User: How can a minibinder grip a site that mixes small hydroxyl groups, aromatic rings and closely spaced opposite charges? The target is an HTH hxlR-type domain-containing protein from Actinomycetes.

Target sequence: MTTARTYGDPCAAARALDLVGERWALMIVRDLLFGPKRYSDLQAGLPNASPTVLSQRLRDLEEGGVIRRRKLGPPARAWVYELTEWGRDLEPILVHLGRWGRRSPAKEPAKPLGTDSLMLALKSHVEPARLGDLDATFLVDVDGDVFTLRASGGELAIRRGEPDRWDAALRAGPAVLMGLVIDGTPPGEFGERLEVTGDRRTLQRLLDALAAG

Starting binder: STEKFKLKVTKEIYEKFKKEFPKHYLKMIELNPKELDKLFGLLEKAKEESEDDELSENIFKAIEFLRKEFKKGKKIYFKVGEGGKLEFETRD

Expert: It has to cover surface while replacing the hydrogen bonds that polar groups lose to water, and a charge that attracts one target residue may repel its neighbor. All structures and binding effects here are computational predictions, with no experimental measurement behind them.

The starting binder lays helix 2 against the target's Arg38 to Ser40 and Ser50 to Ser55. Helix 3 faces the target's Gln56, Arg59, Asp60 and Glu63, along with strand residues Arg69, Lys71 and Trp79. Each trial is made from and compared with the reference, the best design so far.

User: What does Glu44Val do in binder helix 2?

Expert: It is disfavored by the calculation, so the start remains the reference. Glu44 lies against target Tyr39 and hydrogen-bonds to Ser55. Valine is shorter and its side chain cannot form that bond, a plausible cost, though the variant has no reliably modelled position on the target.

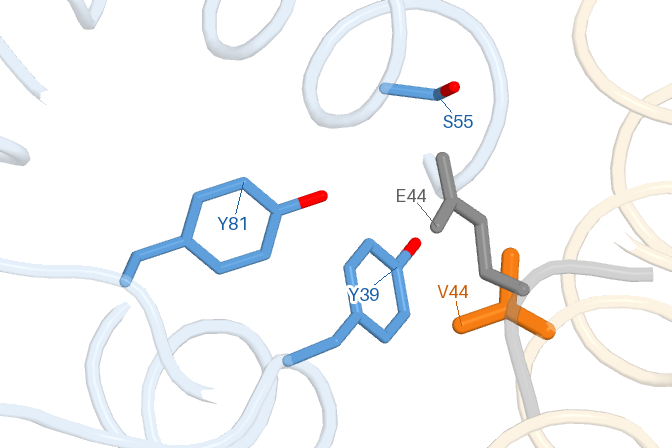
Glu44Val, with the old side chain in gray, the new in orange, and target Tyr39, Ser55 and Tyr81 in blue. Throughout, dashed lines are the polar contacts of just the one model drawn; the text goes by what most predictions agree on, which may be fewer bonds.

User: And Asp53Leu+Phe60Ile in helix 3?

Expert: The calculation disfavors the pair, and it is dropped. Binder Asp53 forms a salt bridge with target Lys71, while Phe60 rests on target Arg59 and Arg69. Losing the charge or the ring could matter, but the variant's placement is too uncertain to read new contacts, and neither mutation is isolated.

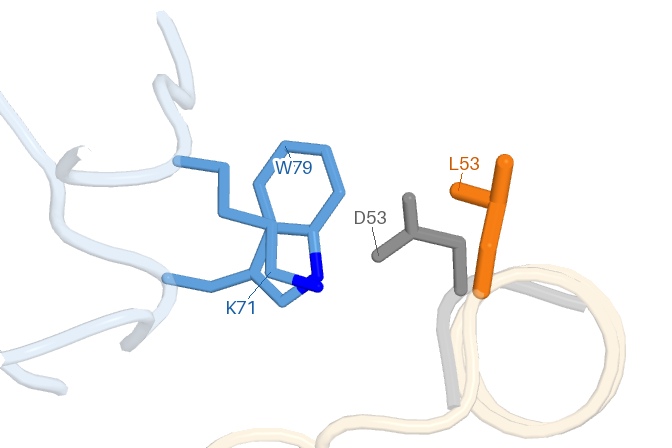
Asp53Leu, overlaid on the reference's pose, near target Lys71 and Trp79.

User: How about Glu64Asp+Arg67Leu, further along that helix?

Expert: This pair is strongly favored by the calculation and becomes the reference. Binder Arg67 bridges to target Asp60 and Glu63 but sits near the positive Arg59. Leucine gives up those bridges and nestles against target Ser55, Gln56 and Arg59. The shorter Asp64 keeps the salt bridge to target Arg59 without Glu64's close approach to the negative Glu63.

Relief of both repulsions may explain the gain, though neither mutation can take sole credit. The binder also shifts, bringing its Lys68 against target Arg59, so like charges still meet.

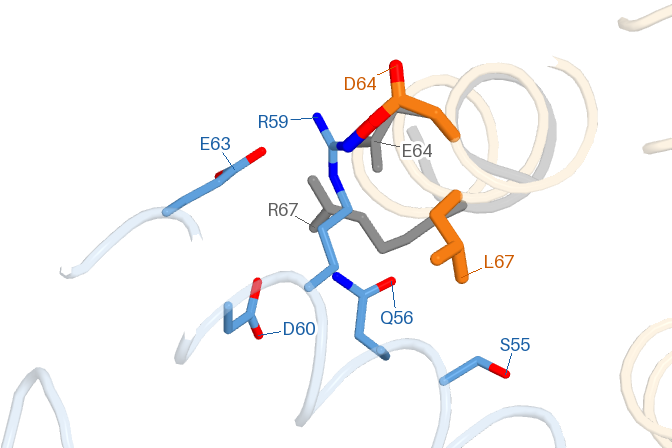
Glu64Asp+Arg67Leu beside target Ser55, Gln56, Arg59, Asp60 and Glu63.

User: What comes of Glu69Gly+Phe70Ile, also in helix 3?

Expert: The calculation favors it, and both mutations carry forward. Binder position 69 has no lasting target contact before or after. Phe70 grazes target Thr52 and Gln56, and isoleucine grazes only Thr52. Binder Phe40 gains contact with target Ser55, but these small changes do not clearly explain the improvement.

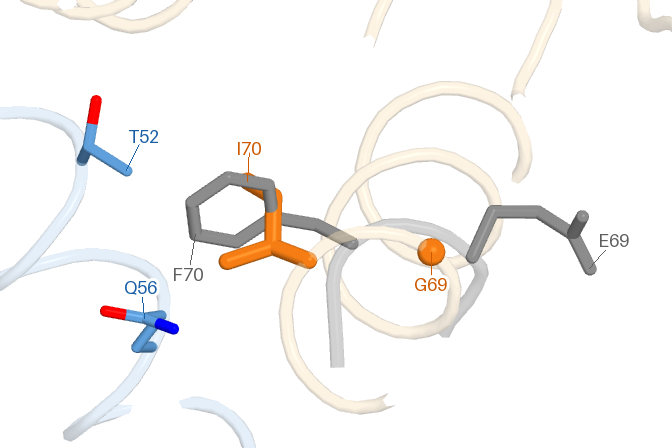
Glu69Gly+Phe70Ile with target Thr52 and Gln56.

User: What about Phe60Gln?

Expert: The calculation is indifferent, so Phe60 stays. Its ring lies against target Arg69 and Trp79. Glutamine loses Trp79 but still touches Arg69 and adds a hydrogen bond to it, possibly an even trade.

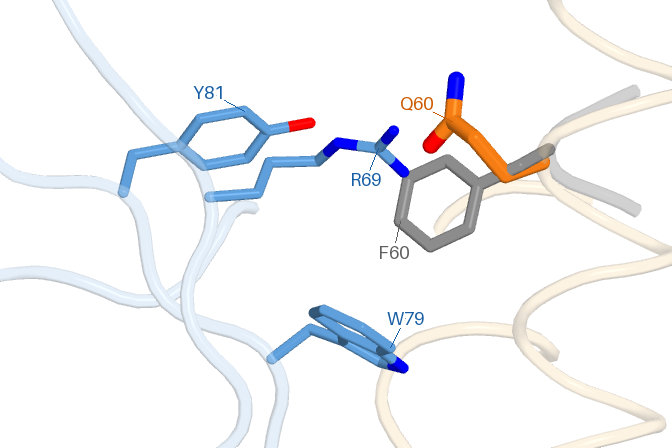
Phe60Gln near target Arg69, Trp79 and Tyr81.

User: And Leu67Pro?

Expert: Proline is disfavored by the calculation, and leucine is retained. Of leucine's contacts with target Ser55, Gln56 and Arg59, only the last survives. Proline also lacks the backbone NH that a helix uses for hydrogen bonding, so strain may add to the lost packing, despite some new contacts elsewhere.

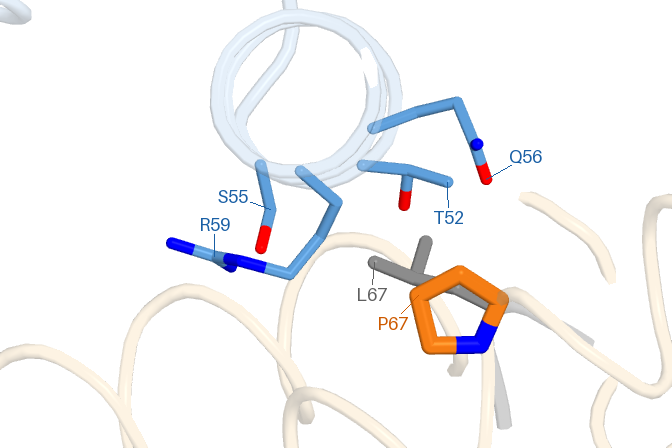
Leu67Pro facing target Thr52, Ser55, Gln56 and Arg59.

User: How does Glu48Asn+Lys68Glu fare, across helices 2 and 3?

Expert: It is disfavored by the calculation and set aside. Binder Glu48 forms a salt bridge with target Arg38 and hydrogen-bonds to the Ser40 side chain and the backbone of Tyr39 and Ser40. Asparagine merely rests against Arg38. Binder Glu68 removes a positive charge near target Arg59 but finds no steady partner. The lost bonds probably outweigh that relief.

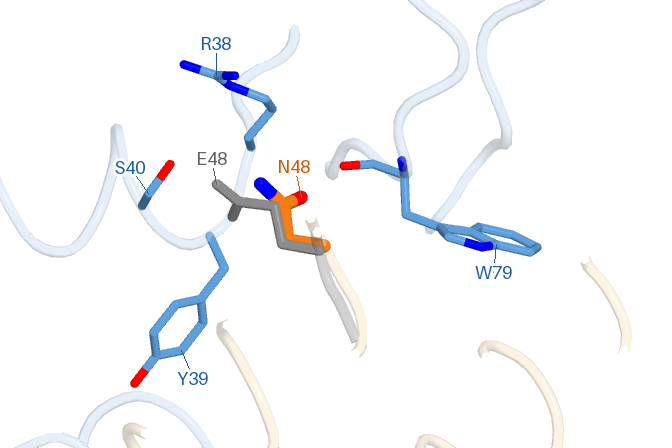
Glu48Asn with target Arg38, Tyr39, Ser40 and Trp79.

User: What does Glu44Leu give?

Expert: The calculation disfavors it, leaving the reference as it is. Leucine preserves the contact with target Tyr39 but loses the hydrogen bond to Ser55. Together with valine, this suggests that an aliphatic side chain cannot make up for that bond.

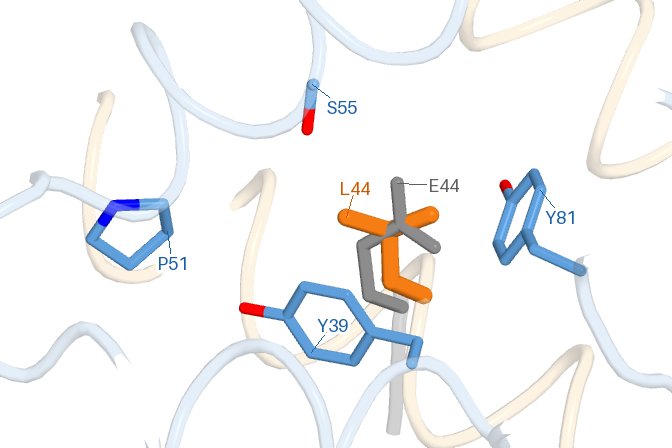
Glu44Leu among target Tyr39, Pro51, Ser55 and Tyr81.

User: And Glu44Trp?

Expert: Tryptophan is favored by the calculation and enters the reference. It keeps both the contact with target Tyr39 and a hydrogen bond to Ser55, and also reaches Tyr81. Its indole offers a broad face plus an NH donor, which may be why it gains where valine and leucine lose. Elsewhere, binder Glu57 replaces Ser56 as the hydrogen-bond partner of target Trp79, and binder Glu48 loses its bridge to target Arg38.

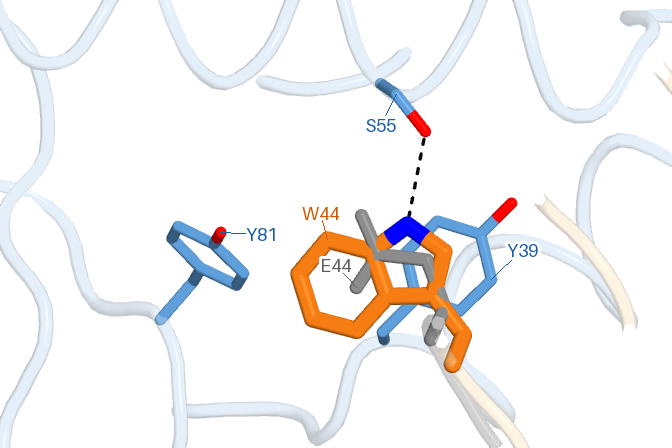
Glu44Trp among target Tyr39, Ser55 and Tyr81.

User: What happens with Asp37Ser+Phe40Leu in helix 2?

Expert: The pair comes out level in the calculation and is not kept. Binder Asp37 hydrogen-bonds to target Ser50 and Thr52 and touches Pro51, whereas serine only brushes them. Phe40 covers target Pro51, Thr52 and Ser55, and leucine just Thr52. The contacts do not explain why these losses cost so little.

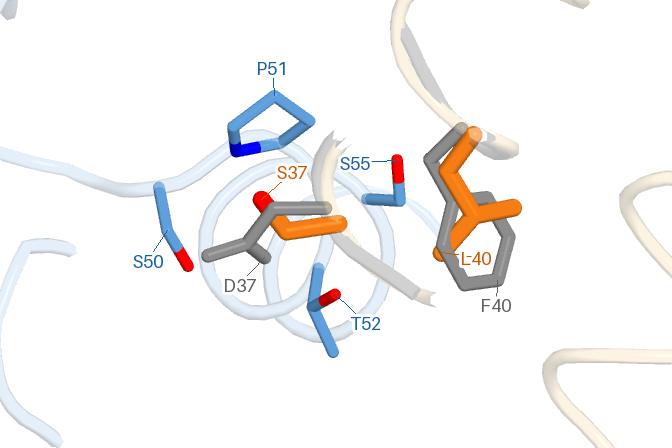
Asp37Ser+Phe40Leu beside target Ser50, Pro51, Thr52 and Ser55.

User: What about Glu48Asn alone?

Expert: On its own it is disfavored by the calculation, so Glu48 stays. The hydrogen bonds to target Tyr39 and Ser40 give way to a faint touch on Ser40. This reference already lacks the bridge to target Arg38, which points to the hydrogen bonds themselves: the shorter, neutral asparagine seems unable to sustain them.

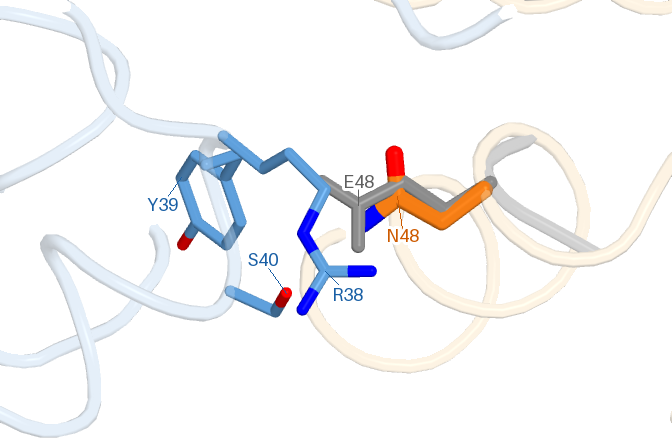
Glu48Asn near target Arg38, Tyr39 and Ser40.

User: And Lys71Arg in the binder's helix 3?

Expert: The calculation has no real preference, and lysine remains. Both side chains bridge to target Asp60 while lying near the positive Arg59. Arginine adds a bridge to target Glu63, perhaps worth little because water competes for such charges.

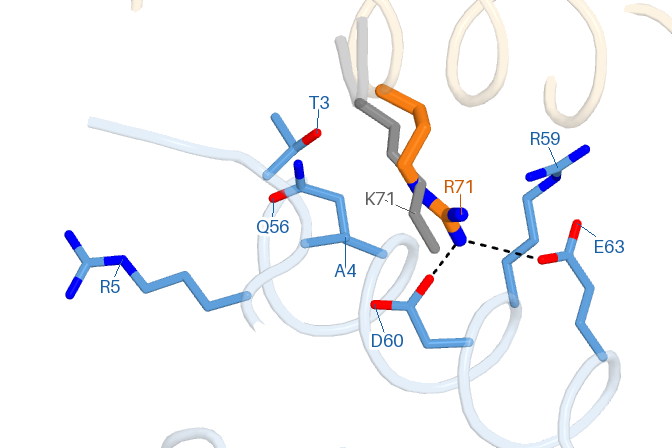
Binder Lys71Arg with target residues including Arg59, Asp60 and Glu63.

User: How does Lys47Ile+Lys75Arg compare?

Expert: It is neither favored nor disfavored, and the reference holds. In helix 2, Ile47 removes a positive charge near target Arg69 and leans on Trp79. However, binder Glu57 loses its salt bridge and hydrogen bond to those same residues, so the effects may cancel. Binder position 75, in strand 2, has no persistent target contact either way.

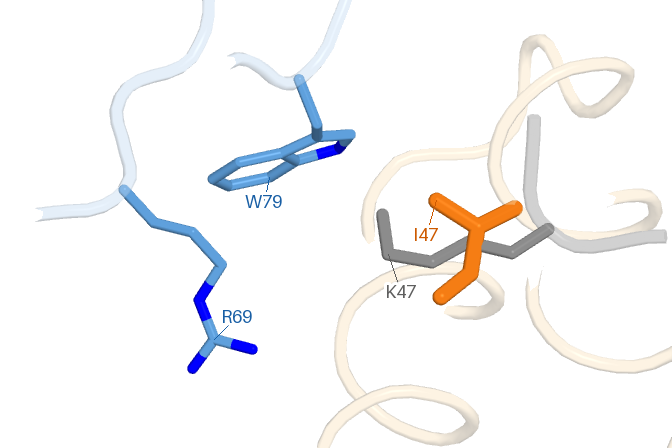
Lys47Ile beside target Arg69 and Trp79.

User: And Lys75Arg by itself?

Expert: This trial is neutral in the calculation, so it is not carried forward. Neither side chain engages the target, and an added backbone hydrogen bond between binder Asp37 and target Thr52 brings no evident benefit.

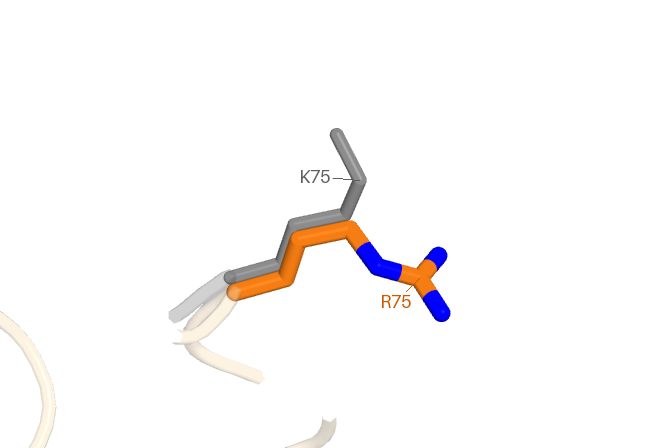
Lys75Arg, with no target residue close enough to draw.

User: What does Asp52Ile+Phe60Tyr do?

Expert: The calculation rates it about equal, and neither mutation is adopted. Binder position 52 sits in a loop, without a steady target partner in either form. Tyr60 rests on target Arg69 as phenylalanine does, and its hydroxyl appears to add nothing.

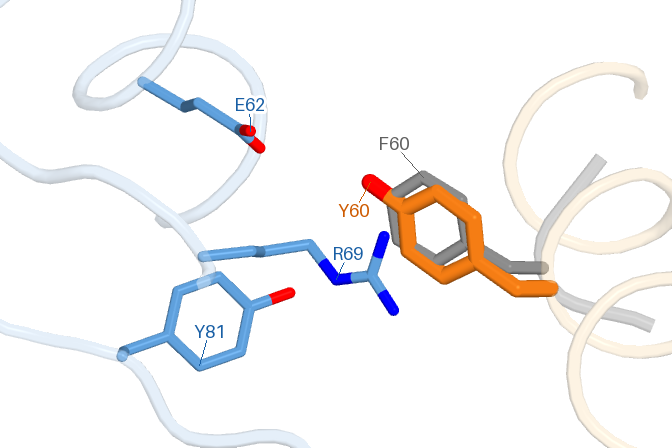
Phe60Tyr near target Glu62, Arg69 and Tyr81.

User: And Leu36Met+Glu51Asp?

Expert: The predicted result is essentially unchanged, and the reference stands. In helix 2, leucine and methionine offer similar nonpolar contact with target Thr52. Neither acid at binder loop position 51 holds on to the target.

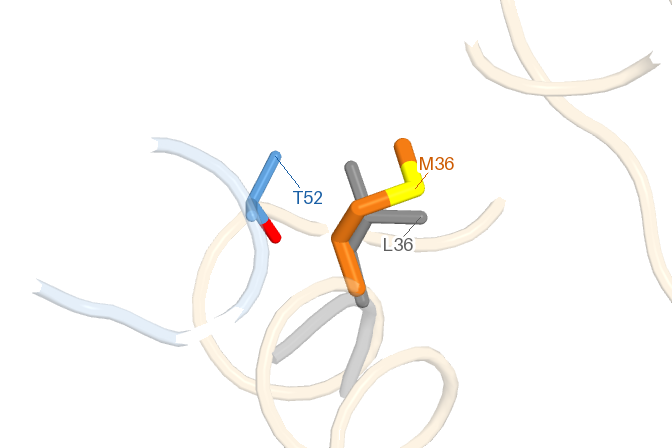
Leu36Met beside target Thr52.

User: Which design is best overall, and what does this target want from a binder?

Expert: The best carries Glu44Trp+Glu64Asp+Arg67Leu+Glu69Gly+Phe70Ile. It is strongly favored by the calculation over the start, and its interface is predicted with confidence.

Its sequence: STEKFKLKVTKEIYEKFKKEFPKHYLKMIELNPKELDKLFGLLWKAKEESEDDELSENIFKAIDFLLKGIKKGKKIYFKVGEGGKLEFETRD

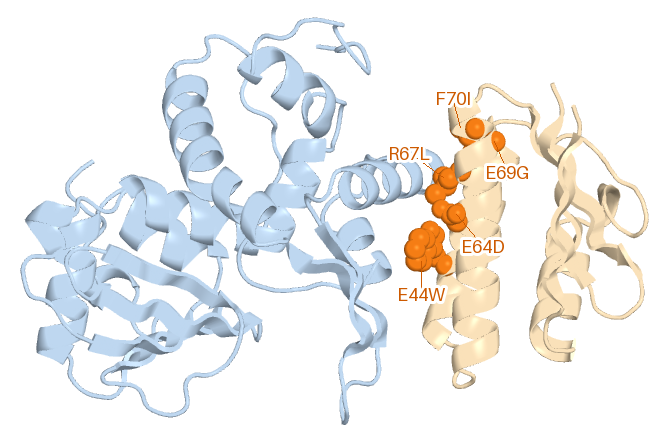
The whole final complex, with the target in pale blue, the binder in pale orange, and side chains that differ from the start as orange spheres.

On binder helix 2, the predictions favor tryptophan at 44, meeting target Tyr39 and Tyr81 while bonding to Ser55, and glutamate at 48, reaching the backbone of target Tyr39 and Ser40. On helix 3, they favor a short acid at 64 together with leucine at 67, both engaging target Arg59. Binder Asp53, Glu57 and Lys71 add salt bridges to target Lys71, Arg69 and Asp60 respectively, though their individual worth is not established.

There is more freedom at binder position 60, where phenylalanine, tyrosine and glutamine all lie against target Arg69, and at 37 and 40, which tolerate a joint change to smaller side chains. The predictions argue against valine or leucine at 44, asparagine at 48, proline at 67 and the Asp53Leu+Phe60Ile combination. Overall, they favor added packing that preserves the hydrogen bonds from binder positions 44 and 48.